Side-chain requirements of a minibinder against a DUF2059 domain-containing protein

The target, a DUF2059 domain-containing protein from the Parcubacteria group, has the sequence MFKEFLMKKLIASKLGNMPKEQQEKIIGLVTKNPKLFEEIALKIKKKTDAGANQMMATTTVMKEYAPQIQKLMAGSD

The starting design, an 85-residue minibinder with three helices, has the sequence MSIEQVVKFVKDTLKELEKLGGKSKSIETKEKVSKKISNVRNLLEAYEKHSKKGNKEEAQYLFYGILVYFYDILKDIIEDLKKNQ

Modelled complex:
């Protein structure tokens, strides 16, 4: 809740050109399940810290998590 | 909202996040955010390449990665703002 509010405030204060409805949809999307996104980011970081290529580490982890992210996205416009 | 609208929003937002990260008093935050933004820009380029070629599954994984890094950058900047106000 605090993270979503602060992210909305940060973006609104700095991105006045974009329609607010679209801003809120995208922020809402990436903040619906912050623990999931943090878990994914950590797994990617662990792979790159171990020497994996950034692009491959990202796509490998996303292949694992794609069903969960697709479920999150099904709840948005 | 289409994937392309989200991609455009991320690109425009990254420009502002880069400015905010560059203003941080924390060298650690400056370097961390700068590197993550560079990583997202590489993912965006790869996404557009695969999308143009019709490699839908690879483009999808890249798009999801873009969203995750975008969240991660926002988190870093918000944490920095809270520490260094």
């Amino acid at each position: 809740m605090f993270k979503e509010f602060l992210m909305k405030k940060l973006i609104a204060s700095k991105l006045g050109n974009m329609p607010k409805e679209q801003q809120e949809k995208i922020i809402g999307l990436v903040t619906k399940n912050p623990k999931l996104f943090e878990e994914i980011a950590l797994k990617i970081k662990k792979k790159t810290d171990a020497g994996a290529n950034q692009m491959m580490a990202t796509t490998t982890v996303m292949k694992e998590y794609a069903p969960q992210i697709q479920k999150l996205m099904a709840g948005s416009d | 909202m289409s994937i392309e609208q989200v991609v455009k929003f991320v690109k425009d937002t990254l420009k502002e996040l880069e400015k905010l990260g560059g203003k941080s008093k924390s060298i650690e935050t400056k370097e961390k955010v700068s590197k993550k933004i560079s990583n997202v820009r590489n993912l965006l380029e790869a996404y557009e390449k695969h999308s143009k070629k019709g490699n839908k599954e690879e483009a999808q994984y890249l798009f999801y990665g873009i969203l995750v890094y975008f969240y991660d950058i926002l988190k870093d900047i918000i944490e920095d703002l809270k520490k260094n106000q």

The site is largely helical and hydrophobic. In the starting model, binder helix 1 lies against target Ile11, Leu15, Met18 and Ile26, while helix 2 meets target Gln54, Met55 and Thr58. Helix 3 runs from target Met62 and Gln70, past Phe37 and Glu38, to Leu6 and Met7. All structures and binding effects described here are computed estimates that only experiments could confirm. Each mutant is made from the running best, initially the starting design, and compared with it.

The first mutant, Lys75→Leu, gives a predicted decrease in binding. Binder Lys75 lies against target Glu38, and leucine retains that contact while reaching target Lys3 and Met7. The wider reach may not make up for removing a positive charge beside a carboxylate.

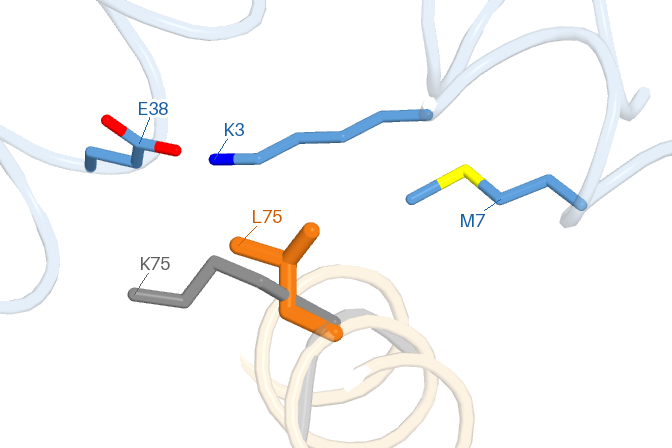
Lys75→Leu beside target Lys3, Met7 and Glu38, with the old side chain gray, the new one orange and target residues blue. The close-ups each come from a single predicted structure, whose polar contacts are dashed; a bond that most other predictions lack is treated as absent in the text.

Glu16→Val seems, in the model, to hurt binding badly. Position 16 trades target Leu15 for Lys14, and binder Thr13 and Leu20 lose their contacts with that stretch, although binder Lys75 gains a salt bridge to target Glu38. Valine is short, branched near the backbone and a poor helix former, so it may unsettle helix 1.

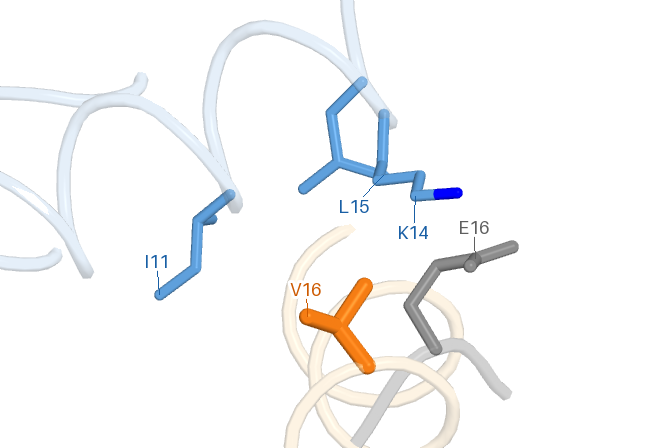
Glu16→Val with target Ile11, Lys14 and Leu15.

After Phe9→Met, predicted affinity is essentially unchanged. The binder's ring lies among target Ile11, Leu15, Met18, Gln23 and Ile26, whereas methionine touches only Gln22 and Ile26. New contacts from binder Val10 and Phe70 to target Ile26, and from binder Glu16 to target Met18, may compensate.

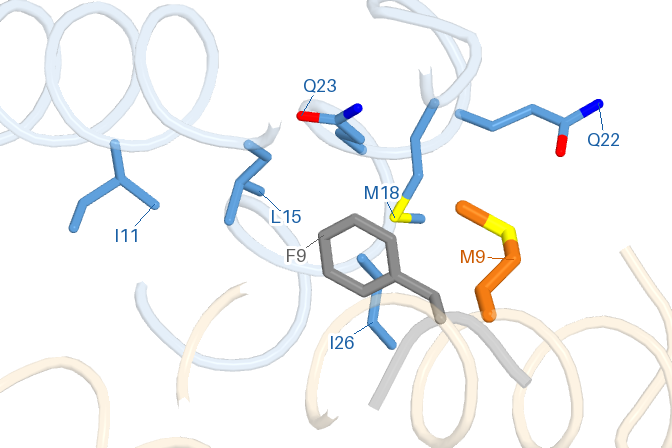
Phe9→Met with target Ile11, Leu15, Met18, Gln22, Gln23 and Ile26.

Tyr47→Phe brings a computed increase in binding and becomes the running best. Neither side chain, on helix 2, makes lasting contact with the target, so any effect of removing the hydroxyl is presumably indirect. Helix 1 engages differently: binder Gln5 hydrogen-bonds to the backbone of target Asn17, binder Met1 reaches target Met18, and binder Phe9 leaves target Gln23 and Ile26. The contacts do not reveal why.

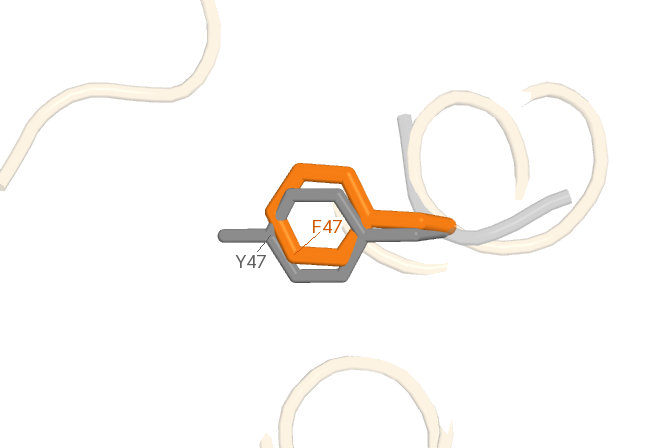
Tyr47→Phe, with the old binder laid onto the new pose and no target residue close enough to draw.

Leu67→Trp is predicted to hurt binding severely. Binder Leu67 fits against target Ile26, Val30 and Phe37; tryptophan loses Phe37, and binder Gln5 separates from target Asn17 and Met18. The indole is probably too bulky for this hydrophobic recess.

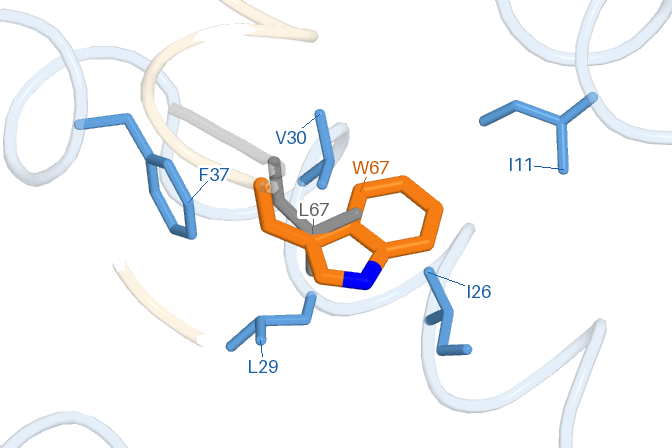
Leu67→Trp with target Ile11, Ile26, Leu29, Val30 and Phe37.

Modelled affinity after Phe9→Ile + Gln60→Met is greatly reduced. Binder Phe9 now spans target Ile11, Lys14, Leu15 and Met18, of which isoleucine reaches only Leu15. Methionine at position 60 stays beside target Gln70 but cannot reproduce glutamine's hydrogen bond. Either loss could matter, and this mutant cannot separate them.

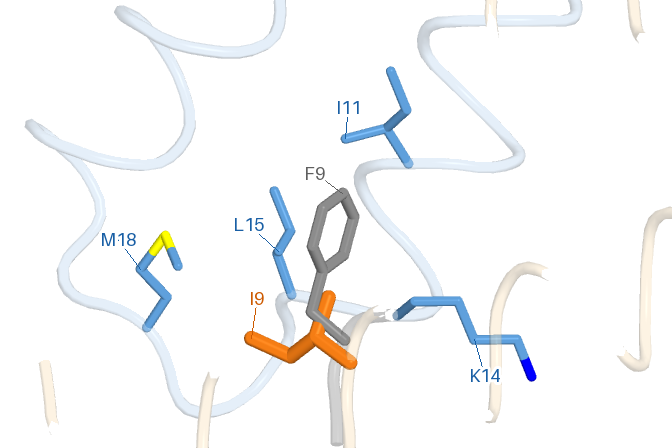
Phe9→Ile with target Ile11, Lys14, Leu15 and Met18.

For Asn39→Phe + Tyr71→His, the predicted change is an increase in binding, and both edits join Phe47 in the running best. Binder Asn39 touches only target Gln54, while phenylalanine also covers Met55 and Thr58, plausibly burying more nonpolar surface. Histidine at position 71 keeps tyrosine's contacts with target Met7, Pro34 and Phe37 but gives up the hydrogen bond to Glu38. Binder Tyr69 gains a hydrogen bond to target Thr58. The credit belongs to the pair, since neither edit is tested alone.

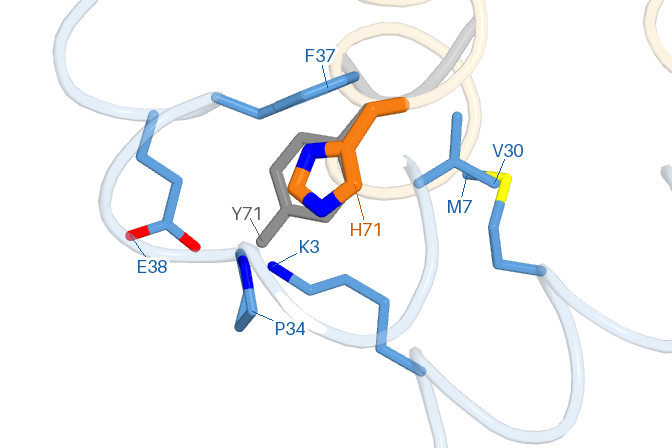
Tyr71→His with target Lys3, Met7, Val30, Pro34, Phe37 and Glu38.

Tyr64→Leu + Ile78→Ala appears to hurt computed binding. Leucine retains target Ala66 and Ile69 but, unlike binder Tyr64, misses Gln70. At position 78, alanine exchanges target Lys3 and Leu6 for Phe2. Both edits shrink side chains near opposite ends of helix 3, which may loosen its fit; binder Leu67 also loses target Phe37.

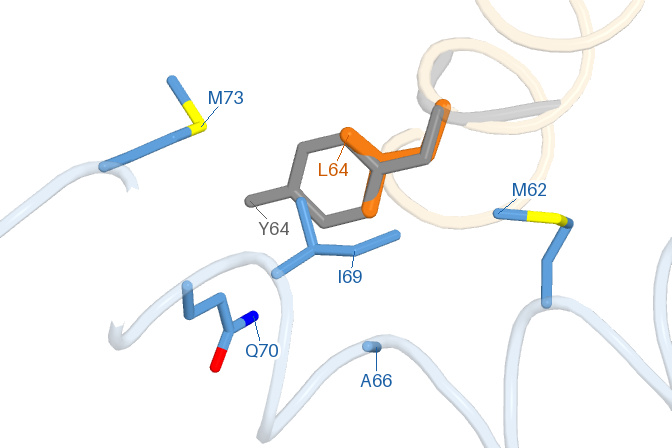
Tyr64→Leu with target Met62, Ala66, Ile69, Gln70 and Met73.

With Thr13→His, expected affinity is reduced. Histidine keeps threonine's contact with target Leu10 and adds Ile11, but binder Leu17 loses target Leu10 and binder Gln5 loses target Met18. A larger polar ring against these aliphatic residues may displace its neighbours.

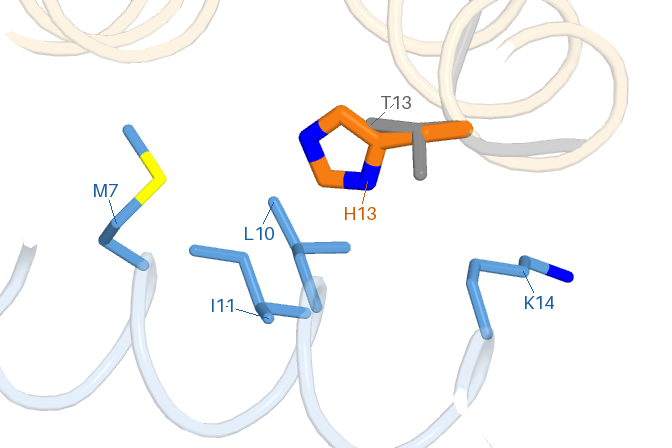
Thr13→His with target Met7, Leu10, Ile11 and Lys14.

Glu79→Asp produces no appreciable change in predicted binding. Neither residue engages the target consistently and the other contacts stay the same, as suits an edit that shortens a side chain outside the interface while keeping its charge.

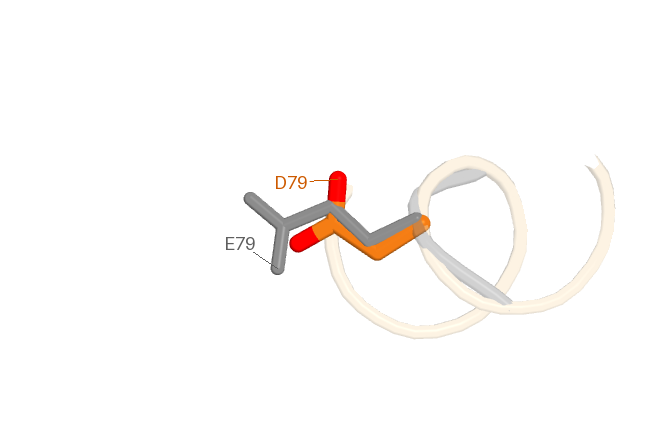
Glu79→Asp, with no target residue near enough to be shown.

Phe39→His + Leu74→Arg seems very damaging to modelled binding. Histidine at position 39 retains target Gln54 but loses Met55 and Thr58. Binder Leu74 rests on target Leu6 and Met7, whereas arginine finds no stable partner. Both edits put polar groups where nonpolar ones meet the target, a likely cost whose division between them is unknown.

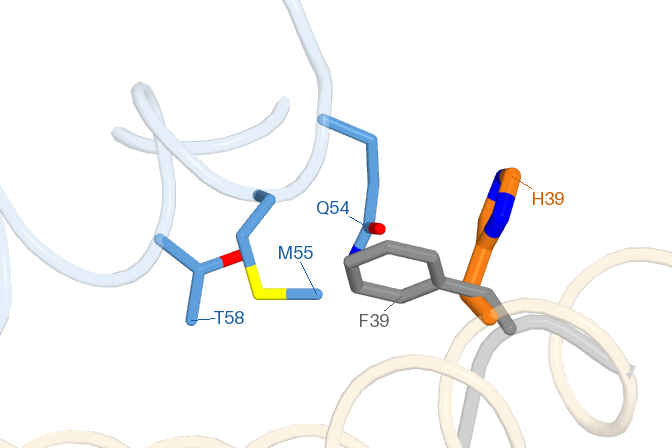
Phe39→His with target Gln54, Met55 and Thr58.

Predicted affinity after Tyr61→Arg is about the same. Arginine preserves tyrosine's contacts with target Lys63 and Ala66 and adds Met62, while binder Tyr64 loses target Ala66. Its long aliphatic stem can probably stand in for the ring, with the charge left in solvent.

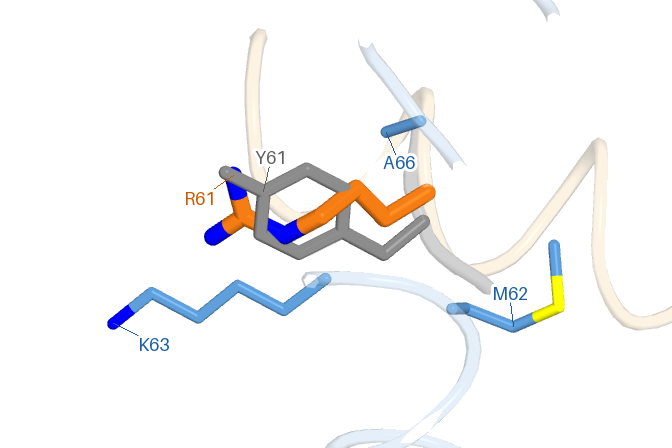
Tyr61→Arg with target Met62, Lys63 and Ala66.

Val6→Ala + Phe63→Met leads to a large computed decrease in binding. Binder Val6 only grazes target Met18 and binder Phe63 meets target Ile26, but neither replacement holds a contact. Binder Gln5 and Phe9 also lose target Met18, and binder Leu67 loses target Ile26. One or both original residues may therefore help to position the surrounding side chains.

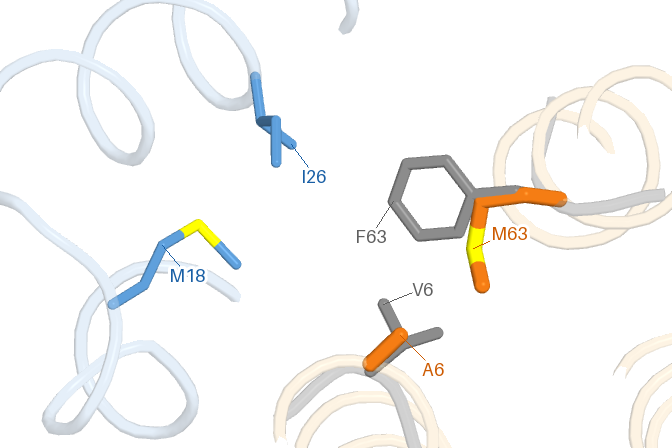
Val6→Ala + Phe63→Met with target Met18 and Ile26.

Phe39→Leu + Lys75→Asp is expected to hurt binding. Like histidine at position 39, leucine reaches only target Gln54, suggesting that hydrophobicity alone does not secure Met55 and Thr58. Aspartate at position 75 leaves target Glu38 and forms a salt bridge with Lys3. That bridge does not rescue the pair, in which binder Leu67 also loses target Ile26 and Phe37.

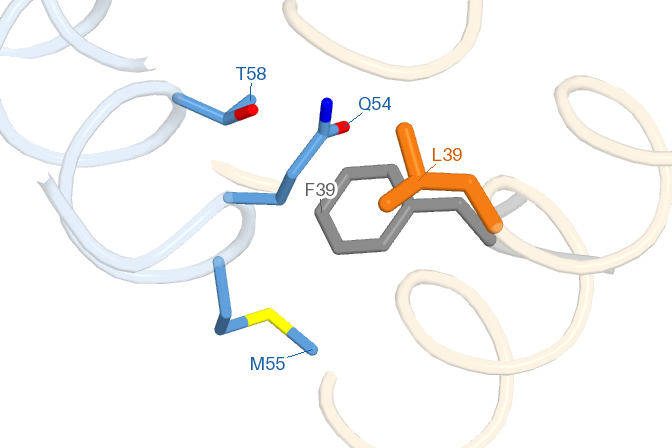
Phe39→Leu with target Gln54, Met55 and Thr58.

Gln5→His + Glu58→Asp leaves modelled affinity practically unchanged. Histidine preserves glutamine's hydrogen bond to the backbone of target Asn17 and its contact with Met18, so either donor appears adequate. Binder position 58 remains marginal, brushing target Lys63 instead of Thr59.

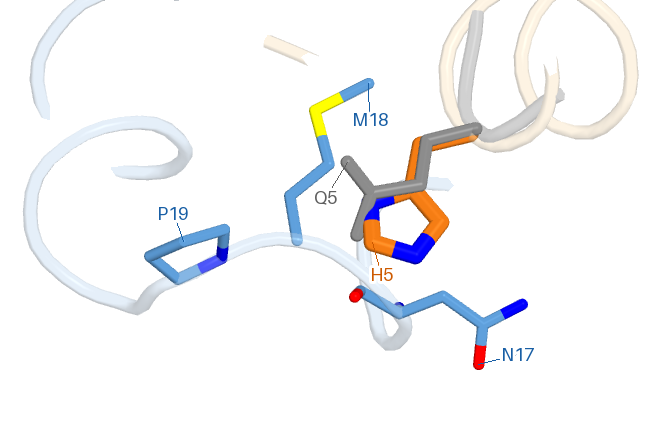
Gln5→His with target Asn17, Met18 and Pro19.

Phe9→Met, now made on the design carrying Phe39, Phe47 and His71, gives a predicted decrease in binding. Methionine keeps target Lys14 and Leu15 but loses Ile11 and Met18, and the hydrogen bond from binder Gln5 disappears. Binder Phe63 and Leu67 also lose target Ile26. The same edit is neutral in the starting design, so the ring's value seems to depend on how helix 1 sits and whether other residues compensate.

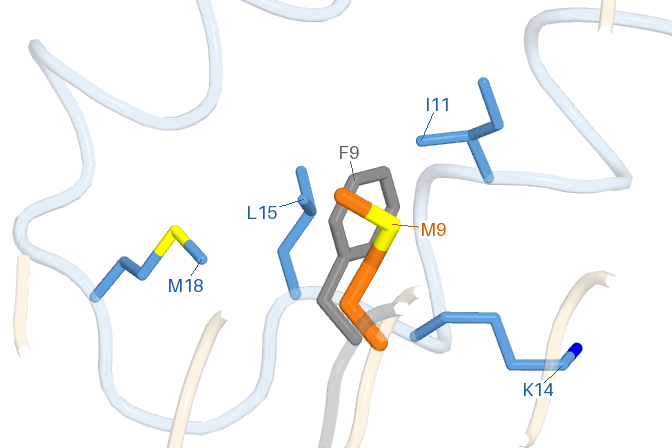
Phe9→Met with target Ile11, Lys14, Leu15 and Met18.

In the prediction, Phe9→Tyr + His71→Glu hurts binding markedly. Tyrosine keeps all the target partners of binder Phe9. Glutamate at position 71 forms a salt bridge to target Lys3 and retains Met7 and Phe37, but loses Pro34. Placing a carboxylate on this hydrophobic patch near target Glu38 is a plausible cause, although a cost from the tyrosine hydroxyl cannot be excluded.

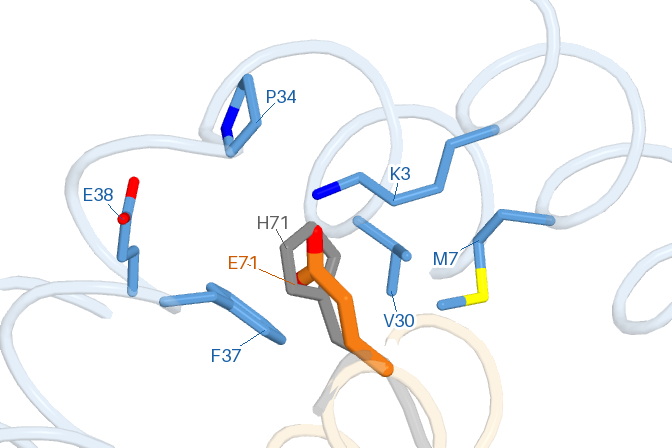
His71→Glu with target Lys3, Met7, Val30, Pro34, Phe37 and Glu38.

Computed affinity after Gly65→Met is sharply reduced. Binder Gly65 only skims target Thr58 and Met62, while methionine presses against both and Thr59. Meanwhile binder Leu43 loses target Thr58, binder Tyr61 loses target Lys63, and binder Gln60 loses its hydrogen bond to target Gln70. The added side chain probably wedges apart surfaces that glycine allows to approach closely.

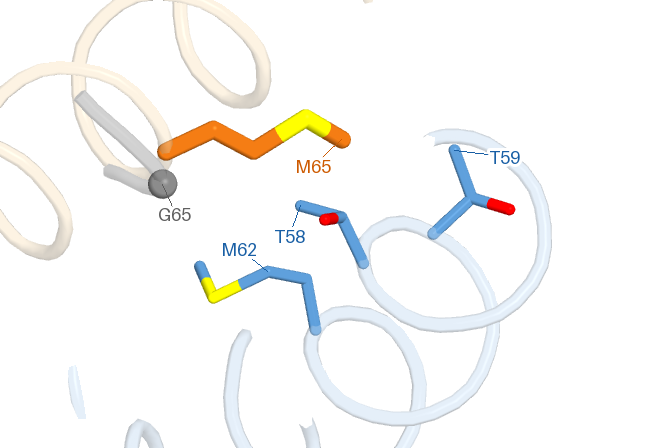
Gly65→Met with target Thr58, Thr59 and Met62.

Tyr64→Ala causes a large decrease in predicted binding. Alanine still touches target Ala66 and Ile69 but loses Gln70, and the binder settles in a different position. Binder Phe9 moves to target Gln22 and Lys25, while binder Met1 and Gln5 leave target Met18. This isolated edit suggests that the bulk of Tyr64 helps hold the whole binder in register.

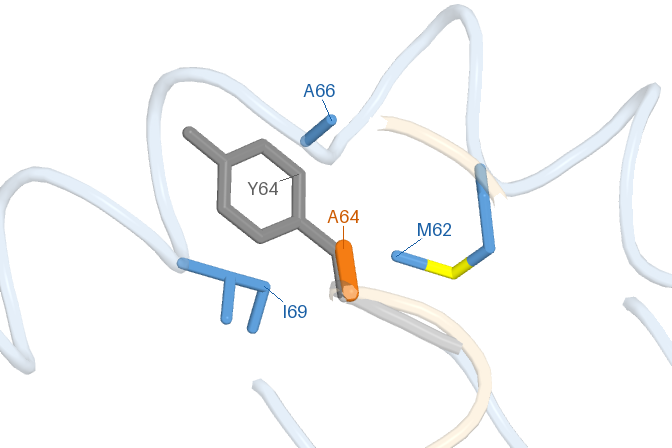
Tyr64→Ala near target Met62, Ala66 and Ile69, with the old binder laid onto the new pose.

The best design overall carries Asn39→Phe + Tyr47→Phe + Tyr71→His. It is predicted to bind far better than the starting design, with a confidently modelled interface, and has the sequence MSIEQVVKFVKDTLKELEKLGGKSKSIETKEKVSKKISFVRNLLEAFEKHSKKGNKEEAQYLFYGILVYFHDILKDIIEDLKKNQ

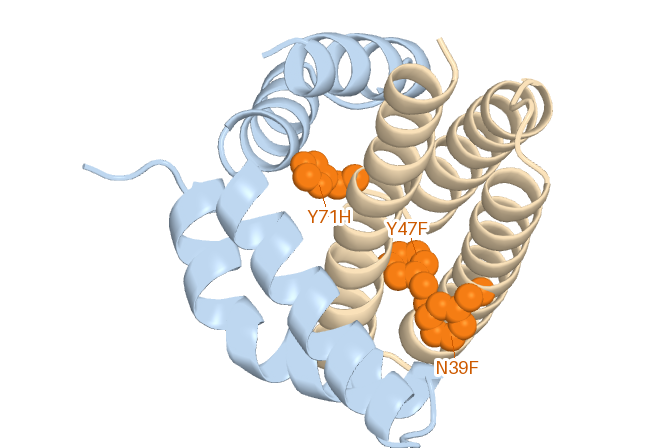
The final complex, with the target pale blue, the binder pale orange and the side chains that differ from the start as orange spheres.

The predictions favor a closely fitted hydrophobic interface carried mainly by binder helix 3. The single edits support a large side chain such as Tyr64 against target Ala66, Ile69 and Gln70, a medium aliphatic one such as Leu67 against target Ile26, Val30 and Phe37, and glycine at position 65 opposite target Thr58 and Met62. They also favor binder Lys75 beside target Glu38. On helix 1, they favor Phe9 across target Ile11, Lys14, Leu15 and Met18 in the final arrangement, compact Thr13 against target Leu10, and glutamate over valine at position 16.

Paired edits point less certainly to binder Phe39 over target Gln54, Met55 and Thr58, an uncharged ring at position 71 against target Met7, Pro34 and Phe37, and nonpolar residues at positions 6, 63, 74 and 78. Hydrogen-bonding side chains at binder positions 5 and 60 appear to suit the target's Asn17 backbone and Gln70, respectively. Away from the interface, the models prefer Phe47 to tyrosine, while positions 58, 61 and 79 tolerate the replacements tried. The predictions argue against adding bulk at binder positions 13, 65 and 67, truncating Tyr64, or placing charges on the hydrophobic surface around target Met7, even where the change creates a new contact or salt bridge.